User: I want to learn what makes a nanobody better against one target, a DUF1653 domain-containing protein from Clostridiaceae; the sequence I have may be one domain of it.
Target sequence: MDRTIKPGRYRHFKGNWYVVEGTATHTETEELLVIYSPEDKEKRLFARPLTMFIEAVPDGKENPTGQARRFMHEDEV
Starting nanobody: QVQLQESGGGLVQPGGSLRLSCIASGRIDSIFYMGWFRQVPGKERTFVSGIDLNNDNTYYVNSVKGRFTISRDRAKNTVYLQMNSLKPEDTAVYYCAAVRAEYLTPYWGQGTQVTVSS

Here is the predicted structure of the unmutated complex.
């Protein structure tokens, strides 16, 4: 049973690409976080709650890519 | 594809309890996270509770801590939300969510109405 996040590129709905590195638990808020970095800026790690990472693009937001979710794996675009 | 079937919603008095269930079927092997979100008409869907299926770590929004408990039955591929000490503010449509690890892809149930009213 493979429940490990696949390495790969995710496109933000504004067009920028990121690499997801894995997940972490925030020790104070107890949130499950997705850890990711800009594809062209390897020296910074960002964190976003999983629940926010998987969100749909909000109604009314400019959506140059037209994708359904804020981040989508390269194999889904 | 993942299909999610919710049950257990209904009408309850303030201070009452309900237990929601969500059964997952389809390509469930790579689901690593399941949880509950809720939506009030005219507002965005918001997080309530979740469970990481790799390690059984549980997560809660602050407003439900101590009142709601998420759990799961591995044999039945089912996640439960025990809701105690319900308040009118808990009134919403509750959606089950599952996230597959492969592409961090969310799947959603159809929703079940919870109404807390005196």
């Amino acid at each position: 049973m493979d429940r490990t996040i696949k390495p790969g590129r995710y496109r933000h709905f504004k067009g920028n690409w990121y690499v997801v590195e894995g997940t972490a638990t925030h020790t104070e808020t107890e949130e499950l976080l997705v850890i990711y970095s800009p594809e062209d800026k390897e020296k910074r790690l960002f964190a976003r709650p999983l629940t926010m990472f998987i969100e749909a693009v909000p109604d009314g937001k400019e959506n140059p890519t037209g994708q359904a979710r804020r981040f989508m794996h390269e194999d889904e675009v | 594809q993942v299909q999610l079937q919710e049950s257990g919603g209904g009408l309850v008095q303030p201070g009452g309890s309900l237990r929601l269930s969500c059964i997952a079927s389809g390509r469930i092997d790579s689901i690593f996270y399941m949880g509950w979100f809720r939506q009030v008409p005219g507002k965005e869907r918001t997080f309530v509770s979740g469970i990481d299926l790799n390690n059984d770590n549980t997560y809660y929004v602050n407003s439900v801590k101590g009142r709601f408990t998420i759990s799961r039955d591995r044999a039945k591929n089912t996640v439960y939300l025990q809701m105690n000490s319900l308040k009118p503010e808990d009134t919403a449509v509750y959606y089950c969510a599952a996230v597959r690890a492969e592409y961090l892809t969310p799947y959603w149930g159809q929703g079940t109405q919870v109404t807390v009213s005196s």
How does the starting design sit, and how far can I trust the answers?

Reply: Every structure and every binding outcome we discuss is computed; nothing here is measured. In the starting model, the binder's third CDR loop (CDR3) supplies much of the contact. Its Val99 touches the target's Ile54, and its Leu104 sits among the target's Ile5, Tyr10, Val34 and Phe53. Its Tyr103 lies against the target's His73, Asp75 and Glu76, with hydrogen bonds to Tyr10 and Asp75. From CDR1, the binder's Phe32 and Tyr33 cover the target's Leu50, and Tyr33 also meets Leu32. From CDR2, Tyr59 lies by the target's Glu30, Glu31 and Leu32 and hydrogen-bonds to Thr25. So the target offers a greasy patch edged with charge. Each round makes one replacement in the running best, which changes only if the prediction improves.

User: Start with CDR2. If the binder carried D52Q, would its binding to the target get stronger?

Reply: Yes, it is predicted to get stronger, and D52Q joins the running best. The binder's Asp52 has only marginal contact with the target's Leu32, while Gln52 rests properly against it. A likely reason is that glutamine is longer and uncharged, so it suits a greasy neighbour better than aspartate does. One contact disappears elsewhere, between the binder's Ala101 and the target's Arg3.

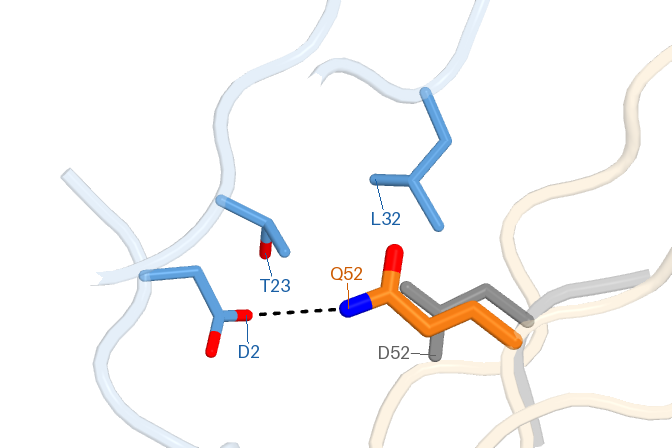
D52Q in close-up, with the old side chain in gray, the new one in orange and the target's residues, including Leu32, in blue. Dashes in these pictures mark polar contacts in a single prediction; only those that persist from model to model count as bonds in the text.

User: Now the far end of CDR3. I'm thinking about P106F for the binder. Worth it?

Reply: Probably not; binding is predicted to fall, and by a lot. The running best keeps Pro106, which touches the target's Ile54 and Arg69. With Phe106 the model finds no placement it trusts, so there are no new contacts to compare. Phenylalanine is much bulkier than proline, and that may be too much for this spot.

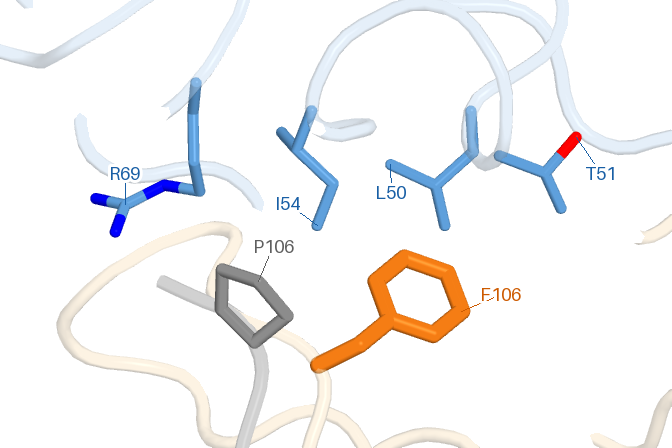
P106F in close-up, with the target's Leu50, Thr51, Ile54 and Arg69.

User: Can you tell me, please, whether binding to the target gets worse or better with the Y103H variant?

Reply: Worse, most likely, and by a wide margin, so Tyr103 stays. This CDR3 tyrosine lies against the target's His73, Asp75 and Glu76. It also hydrogen-bonds to Asp75, and its backbone bonds to Tyr10. With histidine, the prediction no longer gives a dependable pose. Histidine is aromatic too, but smaller and without tyrosine's hydroxyl, so it probably cannot stand in for all of those contacts.

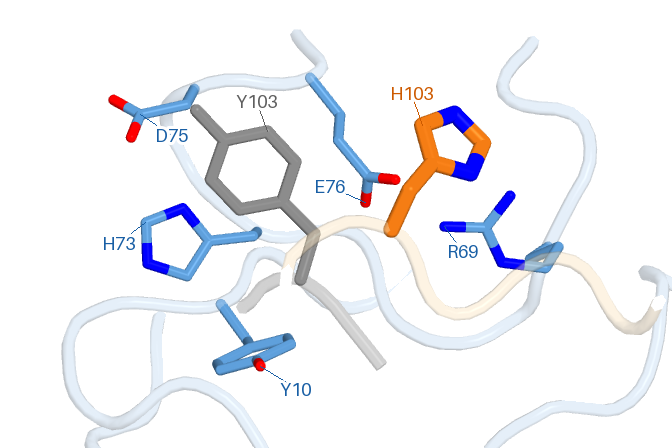
Y103H in close-up, with the target's Tyr10, His73, Asp75 and Glu76.

User: Does Y33E, in CDR1, improve binding to the target?

Reply: No, the predictions make it much worse, and the running best is unchanged. The binder's Tyr33 covers the target's Leu32 and Leu50. Once it is glutamate, the modelled complex loses its reliable arrangement. The probable reason is simple: a negative charge is a poor partner for two leucines.

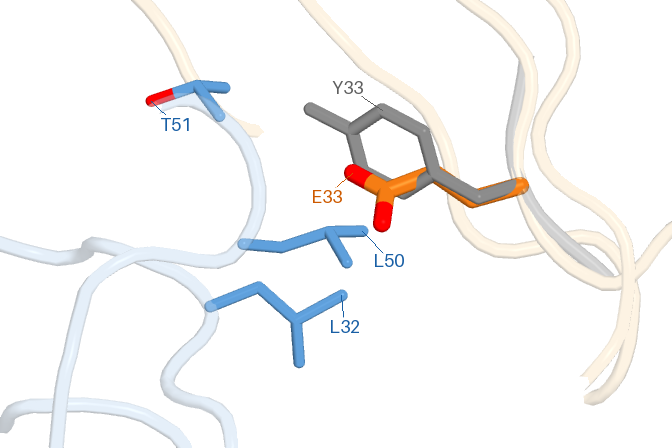
Y33E laid onto the earlier design's pose, near the target's Leu32, Leu50 and Thr51.

User: If the binder carried V99T, would its binding to the target get stronger?

Reply: No, it is expected to weaken instead, and heavily; Val99 remains. This residue, early in CDR3, touches the target's Ile54. Threonine is close to valine in size but more polar, and the model cannot place the variant with confidence. That suggests the greasy character matters here, not just the size.

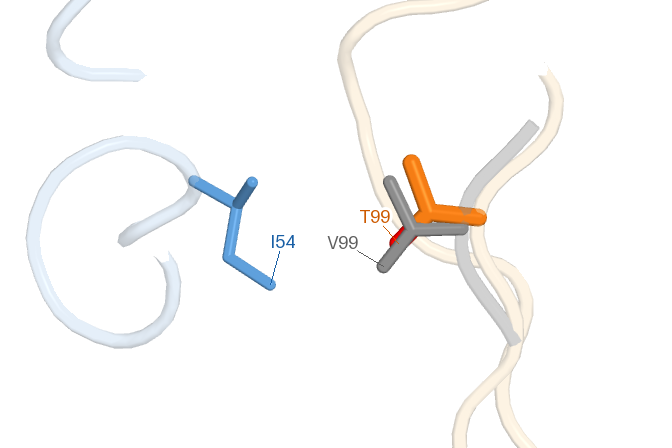
V99T laid onto the earlier design's pose, beside the target's Ile54.

User: Back to CDR1. I'm thinking about F32L for the binder. Worth it?

Reply: Probably not; binding is predicted to fall, though this is a plain loss and not a collapse. Phe32 is kept. In the running best it touches the target's Ile5 and Leu50, whereas Leu32 shifts to the target's Arg3. Nearby, the binder's Ile28 gains a backbone hydrogen bond to Arg3, and its Asp29 meets the target's Met1. Those gains don't seem to make up for the greasy contacts that the smaller, non-aromatic side chain gives up.

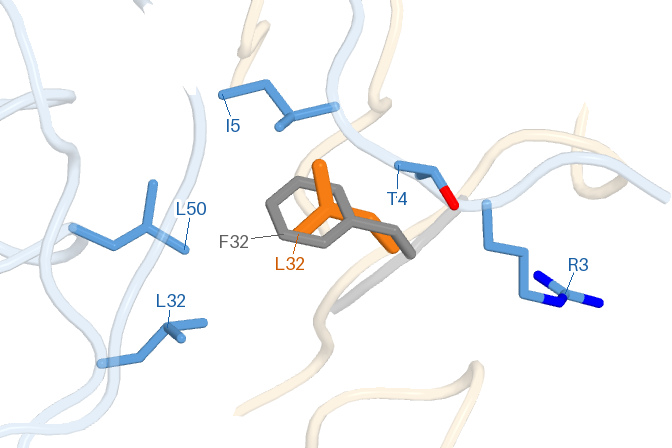
F32L in close-up, with the target's Arg3, Ile5 and Leu50.

User: Tyr59 sits near two glutamates. Can you tell me, please, whether binding to the target gets worse or better with the Y59R variant?

Reply: Worse, most likely, and severely, so the running best holds on to Tyr59. That CDR2 residue contacts the target's Glu30, Glu31 and Leu32 and hydrogen-bonds to Thr25. Opposite charges ought to attract, yet with arginine the predicted complex has no trustworthy pose. The contacts don't explain why.

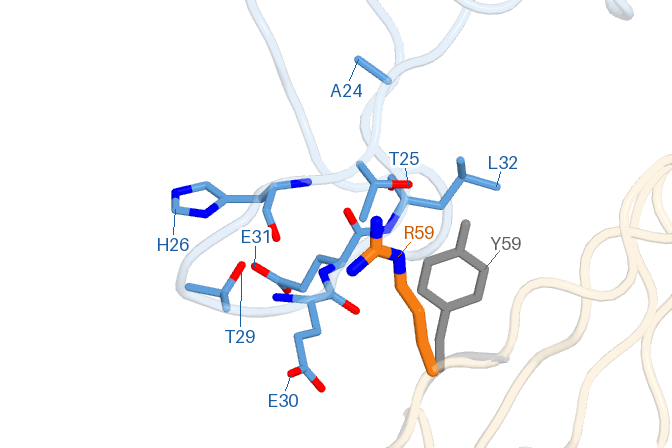
Y59R laid onto the earlier design's pose, near the target's Thr25, Glu30, Glu31 and Leu32.

User: Does L104F, in the middle of CDR3, improve binding to the target?

Reply: No, it makes the predicted binding worse, a plain loss, and Leu104 stays. The contact list alone would mislead you. Leu104 touches the target's Ile5, Tyr10, Val34 and Phe53; Phe104 keeps all four and adds Val20 and Leu50. Elsewhere, the binder's Asp29 meets Met1, and its Arg72 comes close to the target's Arg3, where like charges repel. That repulsion may cost something, as may fitting a larger ring, but the contacts don't settle it.

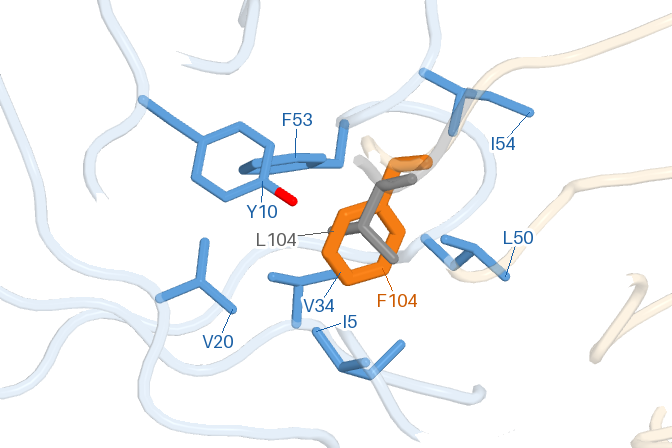
L104F in close-up, with the target's Ile5, Tyr10, Val20, Val34, Leu50 and Phe53.

User: If the binder carried A101W, would its binding to the target get stronger?

Reply: No, the prediction is that it would weaken instead, by a large amount. The running best keeps Ala101, a small CDR3 residue that touches the target's Ile5. With tryptophan there, the model offers no pose worth relying on. Sheer size is the likely problem, as tryptophan is far larger than alanine.

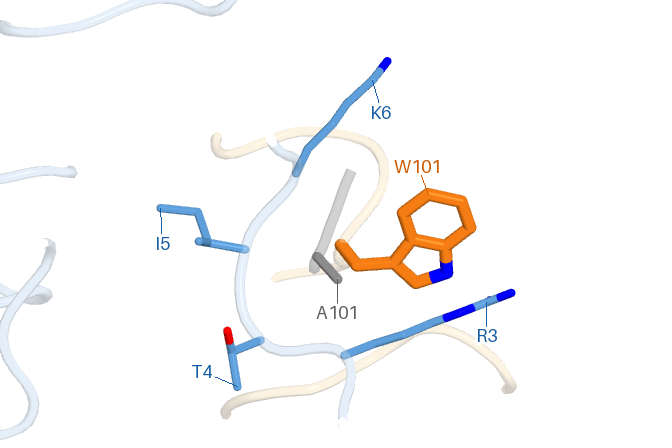
A101W in close-up, with the target's Arg3, Thr4, Ile5 and Lys6.

User: Tyr103 has acidic neighbours on the target. I'm thinking about Y103R for the binder. Worth it?

Reply: Probably not; binding is predicted to fall sharply, and Tyr103 stays. Arginine could in principle attract the target's Asp75 and Glu76, but the modelled complex again has no dependable arrangement. As with histidine, the replacement gives up tyrosine's particular mix of flat ring and hydroxyl. It seems that charge does not make up for that.

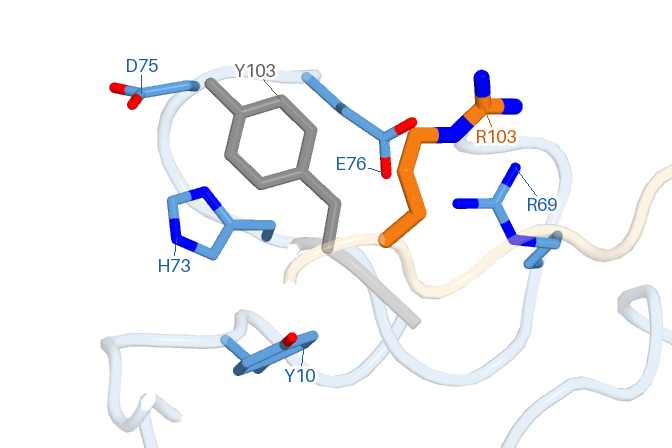
Y103R laid onto the earlier design's pose, near the target's Tyr10, His73, Asp75 and Glu76.

User: Can you tell me, please, whether binding to the target gets worse or better with the A101T variant?

Reply: Most likely neither; the prediction is about level, so Ala101 is carried on. Thr101 still touches the target's Ile5, adds Thr4, and gains a hydrogen bond between its backbone and that of Lys6. Meanwhile, the binder's Tyr103 loses its backbone hydrogen bond to the target's Tyr10. The gain and the loss may roughly cancel.

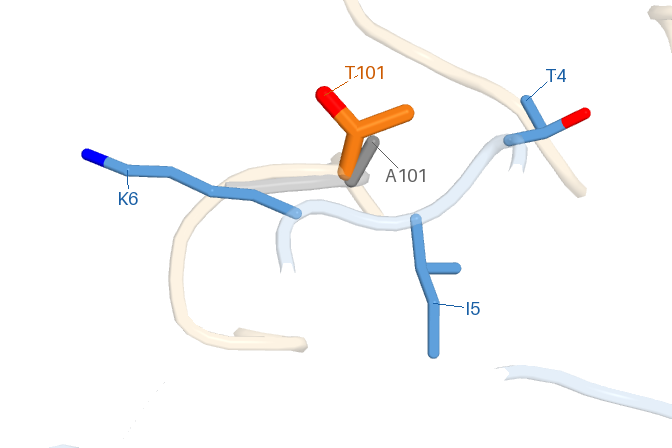
A101T in close-up, with the target's Thr4, Ile5 and Lys6.

User: Does A101P improve binding to the target?

Reply: No, it's predicted to be roughly neutral, and the running best keeps alanine. Pro101 still touches the target's Ile5 and also gains a backbone-to-backbone hydrogen bond with Lys6, but the extra bond brings no predicted benefit. Alanine, threonine and proline are all fairly small, which probably explains why this position accepts each of them.

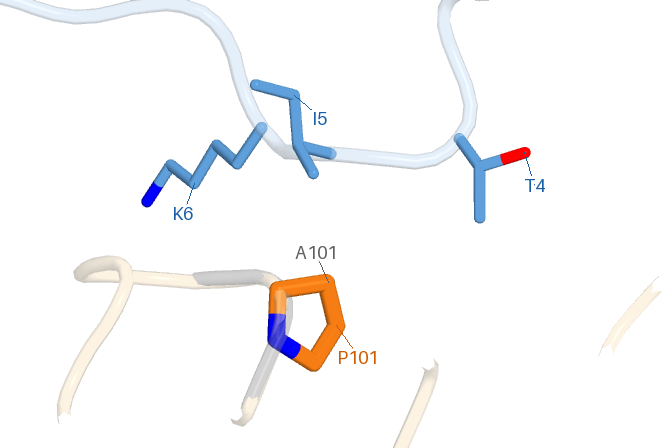
A101P in close-up, with the target's Thr4, Ile5 and Lys6.

User: Back to CDR2. If the binder carried Y59A, would its binding to the target get stronger?

Reply: Yes, it is predicted to get stronger, and Y59A joins D52Q in the running best. Ala59 still touches the target's Glu30 and Glu31, but gives up tyrosine's contact with Leu32 and its hydrogen bond to Thr25. Other binder residues take over: Phe32 now reaches Leu32, Gln52 hydrogen-bonds to Thr25, and Val99 adds Leu50. A salt bridge between the binder's Lys65 and Glu30 is lost. Perhaps the smaller side chain lets its neighbours settle closer.

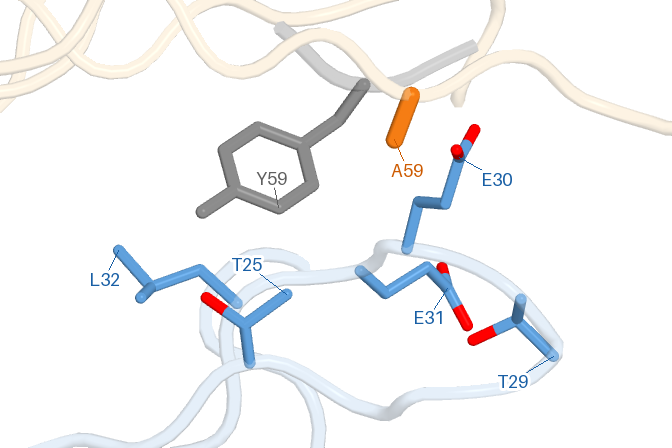
Y59A in close-up, with the target's Thr25, Glu30, Glu31 and Leu32.

User: I'm thinking about N57K for the binder, also in CDR2. Worth it?

Reply: Not for binding; no change is expected, and Asn57 stays. Both asparagine and lysine only graze the target's Thr25. With so little contact before or after, the side chain here probably has little influence.

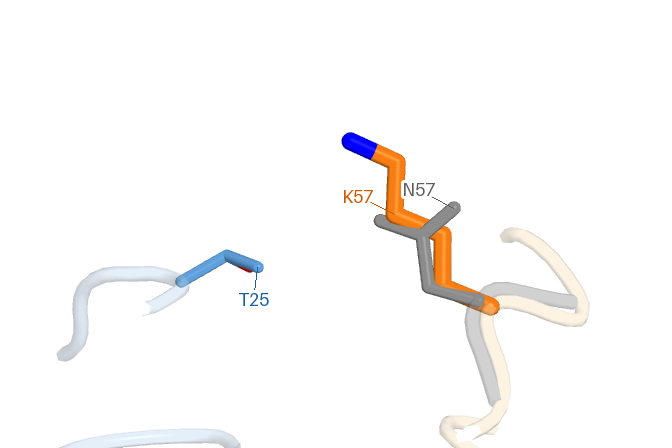
N57K in close-up, with the target's Thr25.

User: Can you tell me, please, whether binding to the target gets worse or better with the P106Q variant?

Reply: Worse, most likely, and by a large step, so Pro106 is kept. It touches the target's Ile54 and Arg69, and with glutamine the prediction yields no convincing pose. Phenylalanine fares just as badly here in the predictions, so neither a bulky greasy side chain nor a flexible polar one replaces proline. Its compact, rigid shape may be what counts.

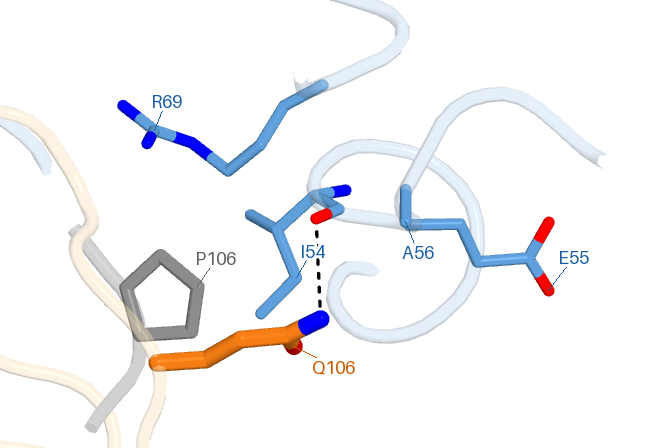
P106Q in close-up, with the target's Ile54, Glu55, Ala56 and Arg69.

User: Position 59 is alanine now, still beside the glutamates. Does A59K improve binding to the target?

Reply: No, it makes the predicted binding much worse, and Ala59 remains. Lysine should appeal to the target's Glu30 and Glu31, yet the model can't position the complex reliably. Arginine has the same result at this position. Both are long and charged, so opposite charge alone evidently isn't enough here, though the contacts don't show what goes wrong.

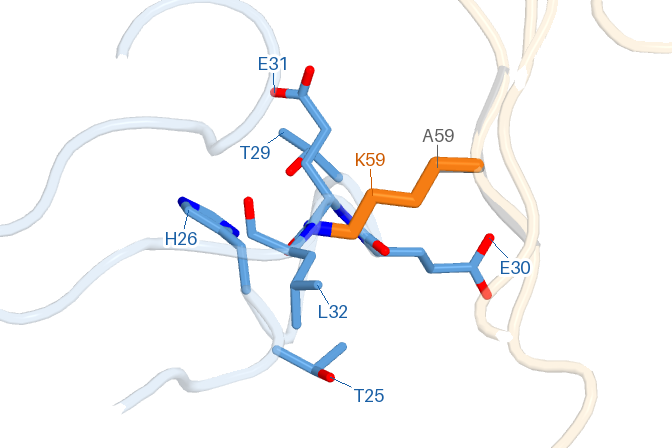
A59K laid onto the earlier design's pose, near the target's Thr25, Glu30, Glu31 and Leu32.

User: If the binder carried F32Y, would its binding to the target get stronger?

Reply: No, a marked weakening is predicted instead, and Phe32 stays. In the running best it touches the target's Ile5, Leu32 and Leu50, all greasy. Tyrosine keeps the ring but adds a hydroxyl, and the confident pose is gone. A polar group is probably unwelcome among those three residues.

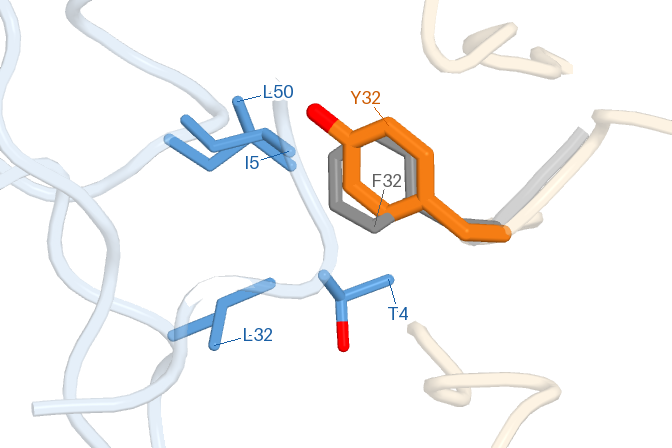
F32Y laid onto the earlier design's pose, near the target's Ile5, Leu32 and Leu50.

User: So which design comes out on top?

Reply: The one carrying D52Q and Y59A. It is predicted to bind far better than the starting design, with moderate confidence in its modelled interface.
Final nanobody: QVQLQESGGGLVQPGGSLRLSCIASGRIDSIFYMGWFRQVPGKERTFVSGIQLNNDNTAYVNSVKGRFTISRDRAKNTVYLQMNSLKPEDTAVYYCAAVRAEYLTPYWGQGTQVTVSS

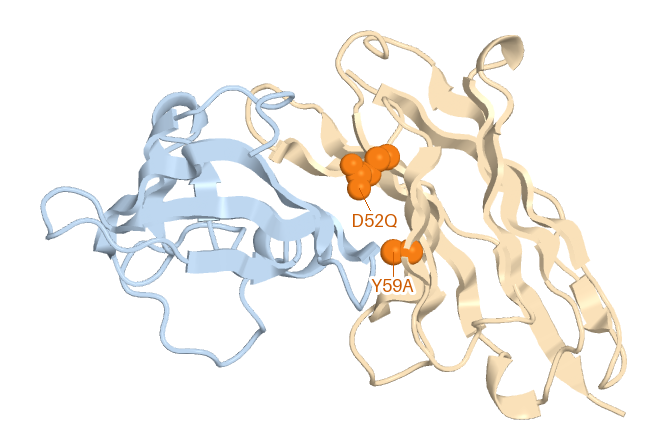
The whole final complex, with the target in pale blue, the binder in pale orange, and the side chains that differ from the start as orange spheres.

User: What does this target want from a binder, then?

Reply: The predictions favor greasy side chains over its greasy patch. At position 32 they favor phenylalanine over both leucine and tyrosine, at 99 valine over threonine, and at 104 leucine over phenylalanine. Position 33 does well with tyrosine and badly with glutamate.

At the charged edge, they favor tyrosine at 103, beside the target's His73, Asp75 and Glu76; neither histidine nor arginine replaces it. They favor proline at 106, against Ile54 and Arg69.

In CDR2, glutamine at 52 is preferred to aspartate, and alanine at 59 to tyrosine. Alanine was tried only with Gln52 already in place, so its benefit may depend on that partner. Position 101 accepts small residues but not tryptophan, and position 57 seems to matter little.

What the predictions advise against is charge or added polarity facing the leucines and isoleucines, bulk at 101 or 106, and a long positive side chain at 59, however inviting the glutamates look. Nor does a longer contact list guarantee a better predicted outcome, as L104F shows.